Shaping a minibinder against an archaeal glutamine amidotransferase domain

The target is a glutamine amidotransferase domain-containing protein from Archaea, possibly a single domain of it. Its sequence is: MKVLIVSTCSDKLSEREFVNPIVNQISSSVEYKICNIINVEKMSSKFDKIIICGTALADNEYLLENFEWLKETKKSVLGICSGIQIIAKTFGGVIVPKKEIGIVEVKGNLFGQKKFKAYALHTNGISKLSEFEILVRSKKSVQAIKHKSKEIYGVMFHPEVRNEWVISEFIKT

The binder is a helical miniprotein of 80 residues, and it starts as: QKVTFEELLNQIKDKKSKKKIAKVLKKIEKESTDKEVQKIVEEMFGFGIMTQLENGQITADELIQLIQRMQKEVKDFFNQ

The predicted pose of the binder on its target:
Amino acid sequence: MKVLIVSTCSDKLSEREFVNPIVNQISSSVEYKICNIINVEKMSSKFDKIIICGTALADNEYLLENFEWLKETKKSVLGICSGIQIIAKTFGGVIVPKKEIGIVEVKGNLFGQKKFKAYALHTNGISKLSEFEILVRSKKSVQAIKHKSKEIYGVMFHPEVRNEWVISEFIKT
Amino acid sequence: QKVTFEELLNQIKDKKSKKKIAKVLKKIEKESTDKEVQKIVEEMFGFGIMTQLENGQITADELIQLIQRMQKEVKDFFNQ
Repeated sequence: MKVLIVSTCSDKLSEREFVNPIVNQISSSVEYKICNIINVEKMSSKFDKIIICGTALADNEYLLENFEWLKETKKSVLGICSGIQIIAKTFGGVIVPKKEIGIVEVKGNLFGQKKFKAYALHTNGISKLSEFEILVRSKKSVQAIKHKSKEIYGVMFHPEVRNEWVISEFIKT
Repeated sequence: QKVTFEELLNQIKDKKSKKKIAKVLKKIEKESTDKEVQKIVEEMFGFGIMTQLENGQITADELIQLIQRMQKEVKDFFNQ
């Protein structure tokens, strides 16, 4: 199995925070490559699964990119923070102001886990999610989704900080 | 699961890095308005960043920059 890890970060310091923990978690168990967001469409065909990583609070440049290839892909995709926002927007969702920083409780069902604490670091939320099942919510916002017909998952919280089992469960799908 | 600053520092083997990081963490602890920053920094350490320090993927100075960025972001968030 080959995994493409996609950086949405505008700088290297952010990649150390948001990309490297994911790489370090999976690197002993799967073949992988890292690419920047601008190259993901070209590279995705060589991989079985795609993880779109988050980025820093002040970094919003990822919202300017086009991800229409997600509508056609048959690959499994996990989007984290900026990644879930990209996924939601691609399938008709709307980015709205919604701030959460720190540990929040989420409820629902994500890979069998119905209630857990998650690390939130975001200023944007998502809405108008008609093509998705909502998997978990915090008191303030949607925190995980799955596309109704595609193997595309999103989480708003940061599993690379806490709840690393989310990444492991995604790899198993 | 929450760990304290002391528990996180005890995982750092390089003595120079430990001293640099401890100075920053002690400053955060002393500022009463930064209790939310302390909580968030403790979570950031807990699940992958420490591996990077030990294997050289991040320097002590870079980790300090991340901590200071988080300190500013949290302060800005709660002062809005």

The site combines a helical stretch of the target, bearing Leu13, Arg16, Glu17, Asn20 and Asn24, with strands bearing Lys99, Ile101, Ile103, Tyr119 and Leu121. Target loops add Leu57, Val161 and Arg162.

All structures and effects on binding here are computed, not measured. Each round mutates the best design so far, called the reference, and is compared with it. Residues belong to the binder unless identified as the target's.

Round 1 puts aspartate in place of Lys39, lysine in place of Gln65 and aspartate in place of Met70. Predicted binding is improved, and this becomes the reference. The mutated side chains hardly explain why: position 39 makes no lasting contact, Lys65 only grazes target Leu13, and position 70 trades packing against target Leu121 for a negative charge beside target Glu17. The gain may lie in helix 3, where Ile40 acquires a backbone hydrogen bond to target Tyr119 and Met44 settles against target Glu17 and Tyr119.

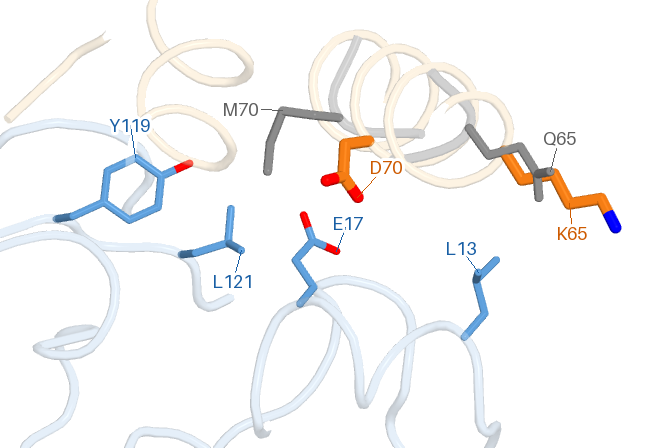
Aspartate at 70 and lysine at 65 with target Leu13, Glu17 and Leu121, showing old side chains in gray, new ones in orange and target residues in blue. Throughout, dashed lines are the polar contacts of just the one model drawn; the discussion ignores those that don't recur across predictions.

Round 2 tries serine in place of Gln57, arginine in place of Leu66 and threonine in place of Val74. The variant ranks far lower, with no reliable placement on the target. Gln57 hydrogen bonds to target Arg16 and Asn24, while Leu66 and Val74 lie against target Leu13 and Ile101 respectively. Shorter reach and added polarity could both contribute.

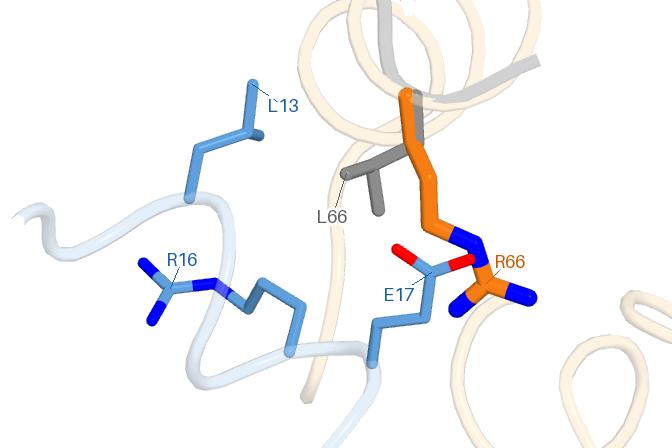
Arginine at 66, overlaid on the reference pose, with target Leu13, Arg16 and Glu17.

Round 3 has methionine in place of Arg69, tyrosine in place of Asp70 and tryptophan in place of Gln80. Predicted binding is sharply reduced, and the complex is uncertain. Arg69 forms a salt bridge with target Glu17 and a hydrogen bond with target Ser14, polar work for which methionine is poorly equipped.

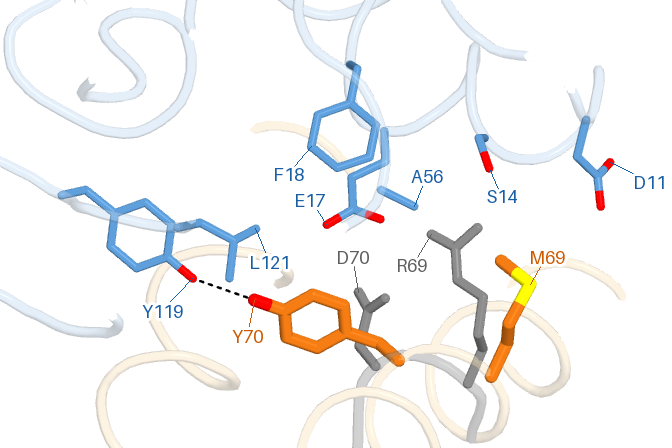
Methionine at 69 and tyrosine at 70 with target Ser14, Glu17 and Tyr119.

Round 4 introduces glutamate in place of Ile58 and tyrosine in place of both Glu62 and Leu66. This is predicted to impair binding severely, leaving no dependable pose. In the reference, Ile58 rests against target Arg16 and Glu62 pairs with its charge. The mutations may disturb both contacts while crowding target Leu13 with rings.

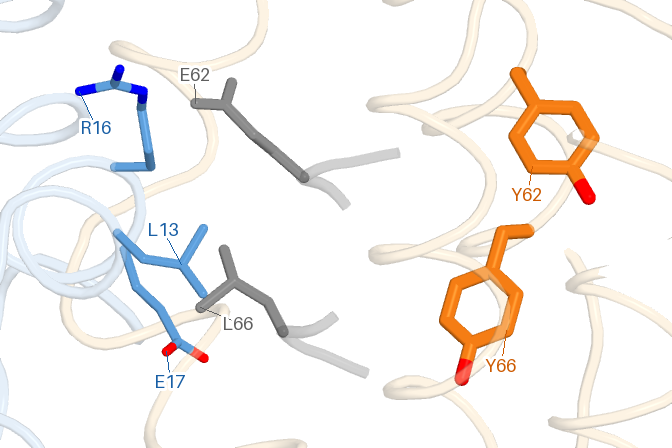
Tyrosines at 62 and 66, overlaid on the reference pose, with target Leu13, Arg16 and Glu17.

Round 5 uses phenylalanine in place of Ile40, leucine in place of Met44 and tyrosine in place of Phe47. It ranks much lower and cannot be placed reliably. Ile40 fits against target Ile101, Gly102 and Tyr119, and Met44 against target Glu17, Tyr119 and Leu121. A ring or a new branch may fit poorly there despite being hydrophobic.

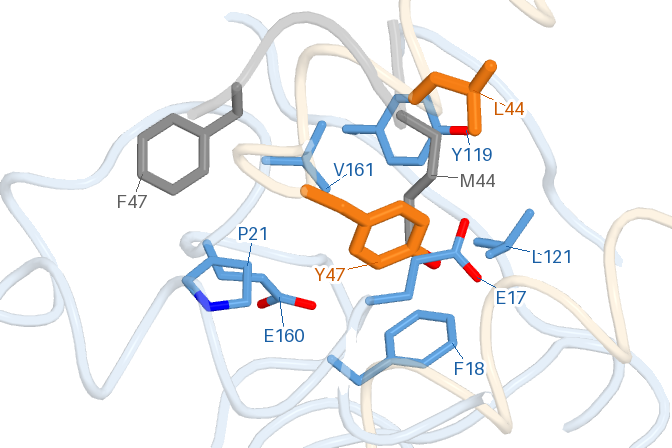
Tyrosine at 47 and leucine at 44, overlaid on the reference pose, with target Phe18, Tyr119 and Val161.

Round 6 puts alanine in place of Ile58, histidine in place of Val74 and tryptophan in place of Phe77. Predicted binding is greatly reduced, and the new contacts are uncertain. Phe77 nestles among target Leu57, Lys99, Glu100, Ile101 and Thr123, where tryptophan may be too large. Alanine also offers target Arg16 less surface.

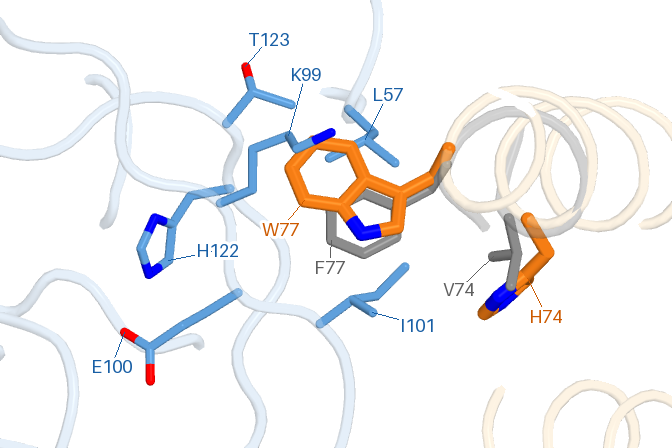
Tryptophan at 77 and histidine at 74, overlaid on the reference pose, with target Leu57, Lys99 and Ile101.

Round 7 tries aspartate in place of Thr51, histidine in place of Asp70 and alanine in place of Phe77. Predicted binding is essentially unchanged, so the reference stays. His70 replaces the like-charge pairing with a hydrogen bond to target Glu17 and also touches target Leu121. Ala77 gives up the ring's packing but makes a backbone hydrogen bond to target Lys99. Gains and losses may cancel.

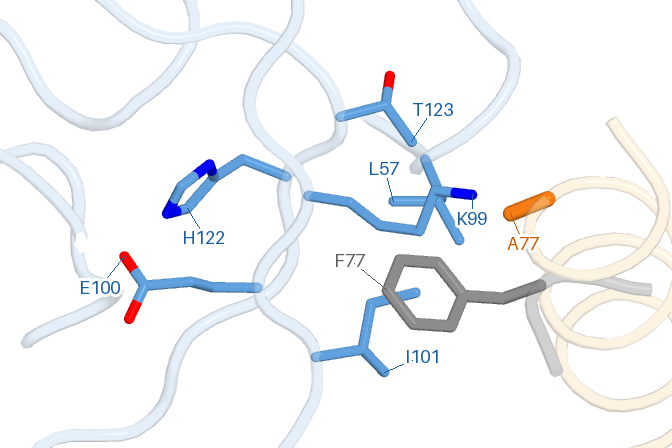
Alanine at 77 with target Leu57, Lys99 and Ile101.

Round 8 brings aspartate in place of Gln57, methionine in place of Ile58 and isoleucine in place of Leu66. The design ranks far lower. Positions 58 and 66 keep their partners, and Asp57 retains the backbone hydrogen bond to target Arg16 but loses the bond to target Asn24. Phe45 also loses contact with target Glu17. These modest changes only partly explain so large a drop.

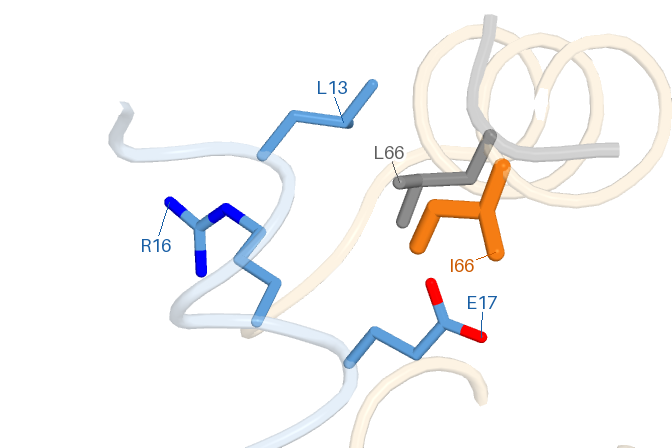
Isoleucine at 66 with target Leu13, Arg16 and Glu17.

Round 9 has glutamate in place of both Gln52 and Ile58, and glutamine in place of Asn55. Binding is predicted to be strongly impaired, and no trustworthy complex emerges. Gln52 hydrogen bonds to target Asn20 and the backbone of target Arg16. Glutamate has a similar shape but lacks the amide's donor group, which may matter here.

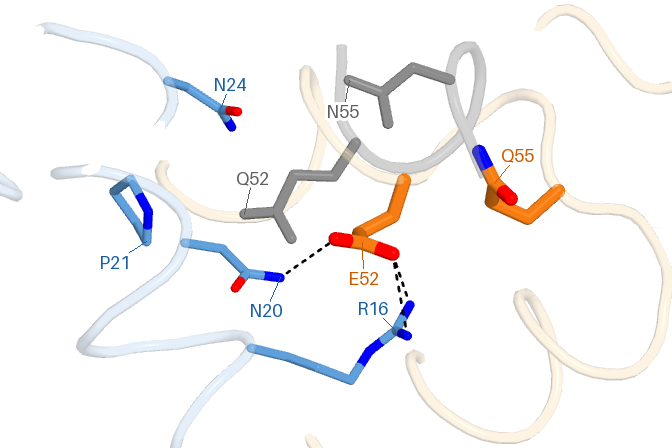
Glutamate at 52 and glutamine at 55 with target Arg16, Asn20 and Asn24.

Round 10 introduces asparagine in place of Asp70, alanine in place of Glu73 and methionine in place of Gln80. It ranks much lower, without a clear pose. Neutralizing position 70 should ease repulsion from target Glu17. Any benefit is perhaps outweighed by removing Glu73, which lies against target Leu57 and Ala58, and Gln80, which hydrogen bonds to target Lys99.

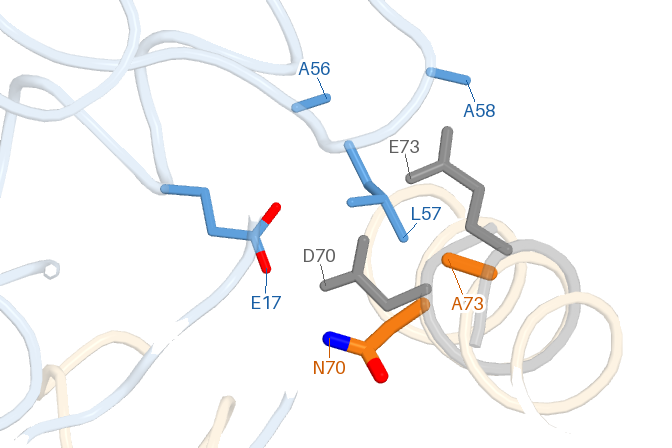
Alanine at 73 and asparagine at 70, overlaid on the reference pose, with target Glu17, Leu57 and Ala58.

Round 11 uses lysine in place of Asn55, aspartate in place of Ile58 and tryptophan in place of Phe77. Predicted binding is sharply reduced and the placement is doubtful. As in round 6, losing isoleucine beside target Arg16 coincides with enlarging the ring beside target Ile101, so their effects cannot be separated.

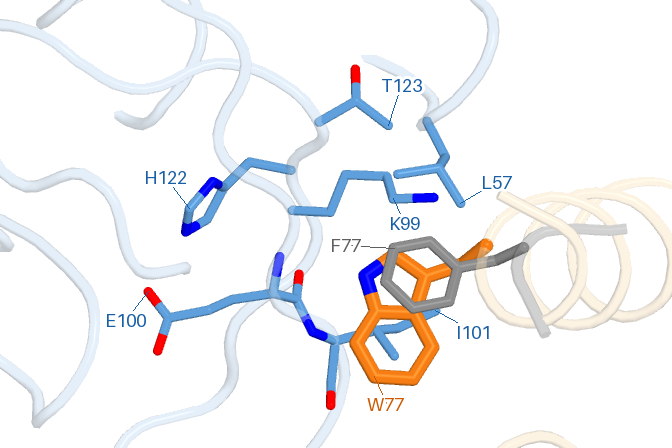
Tryptophan at 77, overlaid on the reference pose, with target Leu57, Lys99 and Ile101.

Round 12 puts histidine in place of Met44, lysine in place of Phe47 and alanine in place of Phe77. The variant ranks higher and becomes the reference. His44 keeps contact with target Glu17 and Tyr119 and exchanges target Leu121 for Phe18 and Val161. A polar ring plausibly suits this mix of acidic and aromatic neighbors. Position 47 has no lasting contact before or after, and Ala77 again bonds through its backbone to target Lys99. No single mutation can take the credit.

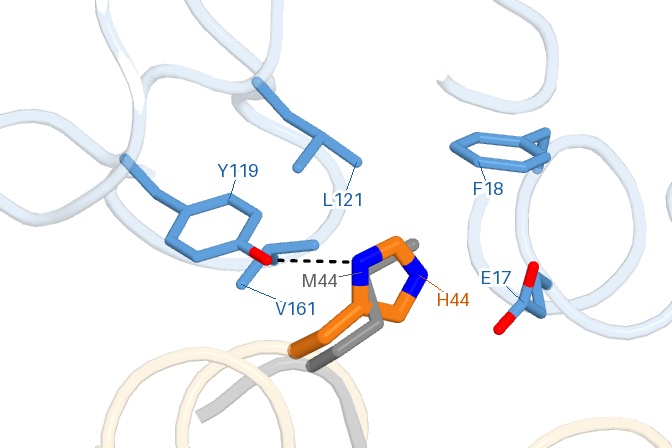
Histidine at 44 with target Glu17, Phe18, Tyr119 and Val161.

Round 13 tries lysine in place of Glu6, valine in place of Ile49 and leucine in place of Lys75. Predicted binding is greatly reduced, with no reliable arrangement of the chains. None of the original residues steadily touches the target, so contacts do not explain this. An effect on the binder's own fold is possible.

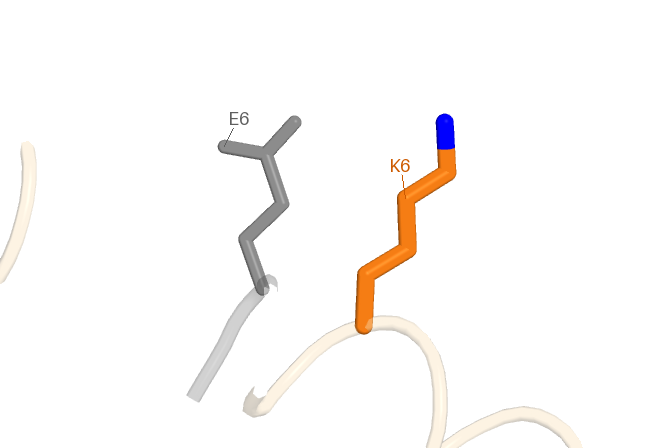
Lysine at 6, overlaid on the reference pose, with no target residue near enough to draw.

Round 14 brings arginine in place of Glu43, proline in place of Arg69 and serine in place of Asp70. The result ranks far lower, and its pose is unresolved. Glu43 forms a salt bridge with target Arg162, which arginine would be expected to repel. Proline cannot pair with target Glu17 as Arg69 does, and may distort helix 5.

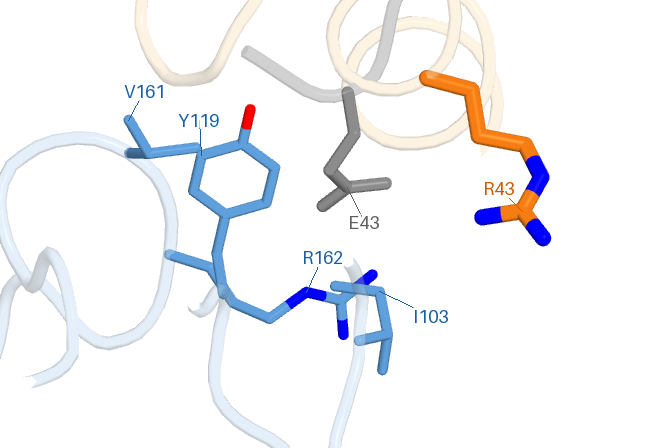
Arginine at 43, overlaid on the reference pose, with target Ile103, Tyr119 and Arg162.

Round 15 has valine in place of Ile40, isoleucine in place of Val41 and alanine in place of Glu42. These are predicted to improve binding, and all are kept. Val40 still meets target Ile101 and Tyr119, though contact with target Gly102 and the backbone hydrogen bond are lost. Positions 41 and 42 make no lasting contact. A small repositioning may be responsible, since Ile49 now reaches target Glu17 and Glu73 hydrogen bonds to the backbone of target Ala58.

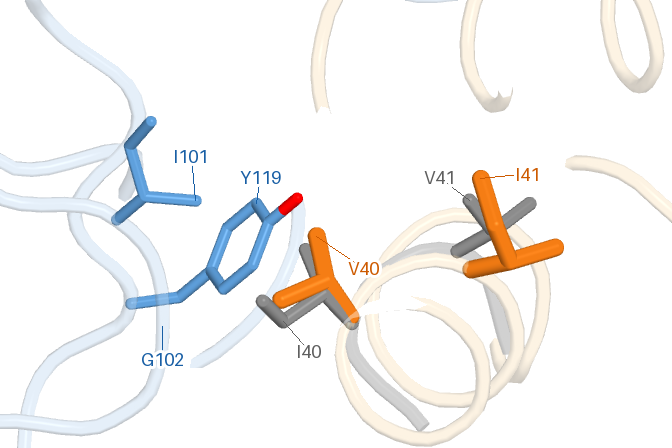
Valine at 40 and isoleucine at 41 with target Ile101, Gly102 and Tyr119.

The best design carries the mutations of rounds 1, 12 and 15, ranks far higher than the start and has a confidently predicted interface. Its sequence is: QKVTFEELLNQIKDKKSKKKIAKVLKKIEKESTDKEVQDVIAEHFGKGIMTQLENGQITADELIKLIQRDQKEVKDAFNQ

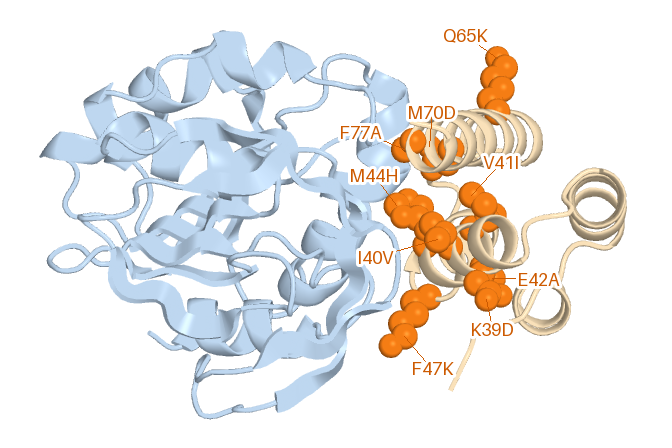
The final complex, with the target in pale blue, the binder in pale orange and side chains that differ from the start as orange spheres.

Along the target's helical stretch, the predictions favor complementary charges supported by aliphatic packing. Glu62 pairs with target Arg16 and Arg69 with target Glu17, while Ile58 and Leu66 together cover target Leu13, Arg16 and Glu17. The amides of Gln52 and Gln57 suit target Asn20 and Asn24.

Toward the strands, they favor a compact hydrophobic residue at 40, an acid at 43 facing target Arg162, and histidine at 44, which in the final model hydrogen bonds to target Glu17 and Tyr119. Glu73 engages the target loop at Leu57, and alanine is enough at 77. Asp70 is tolerated, but nothing shows that its charge helps.

Because the mutations come in groups, the cautions are inferences. The predictions favor leaving Ile58, Leu66 and the amides at 52 and 57 alone, and avoiding broken salt bridges, proline within helix 5, phenylalanine at 40 and tryptophan at 77.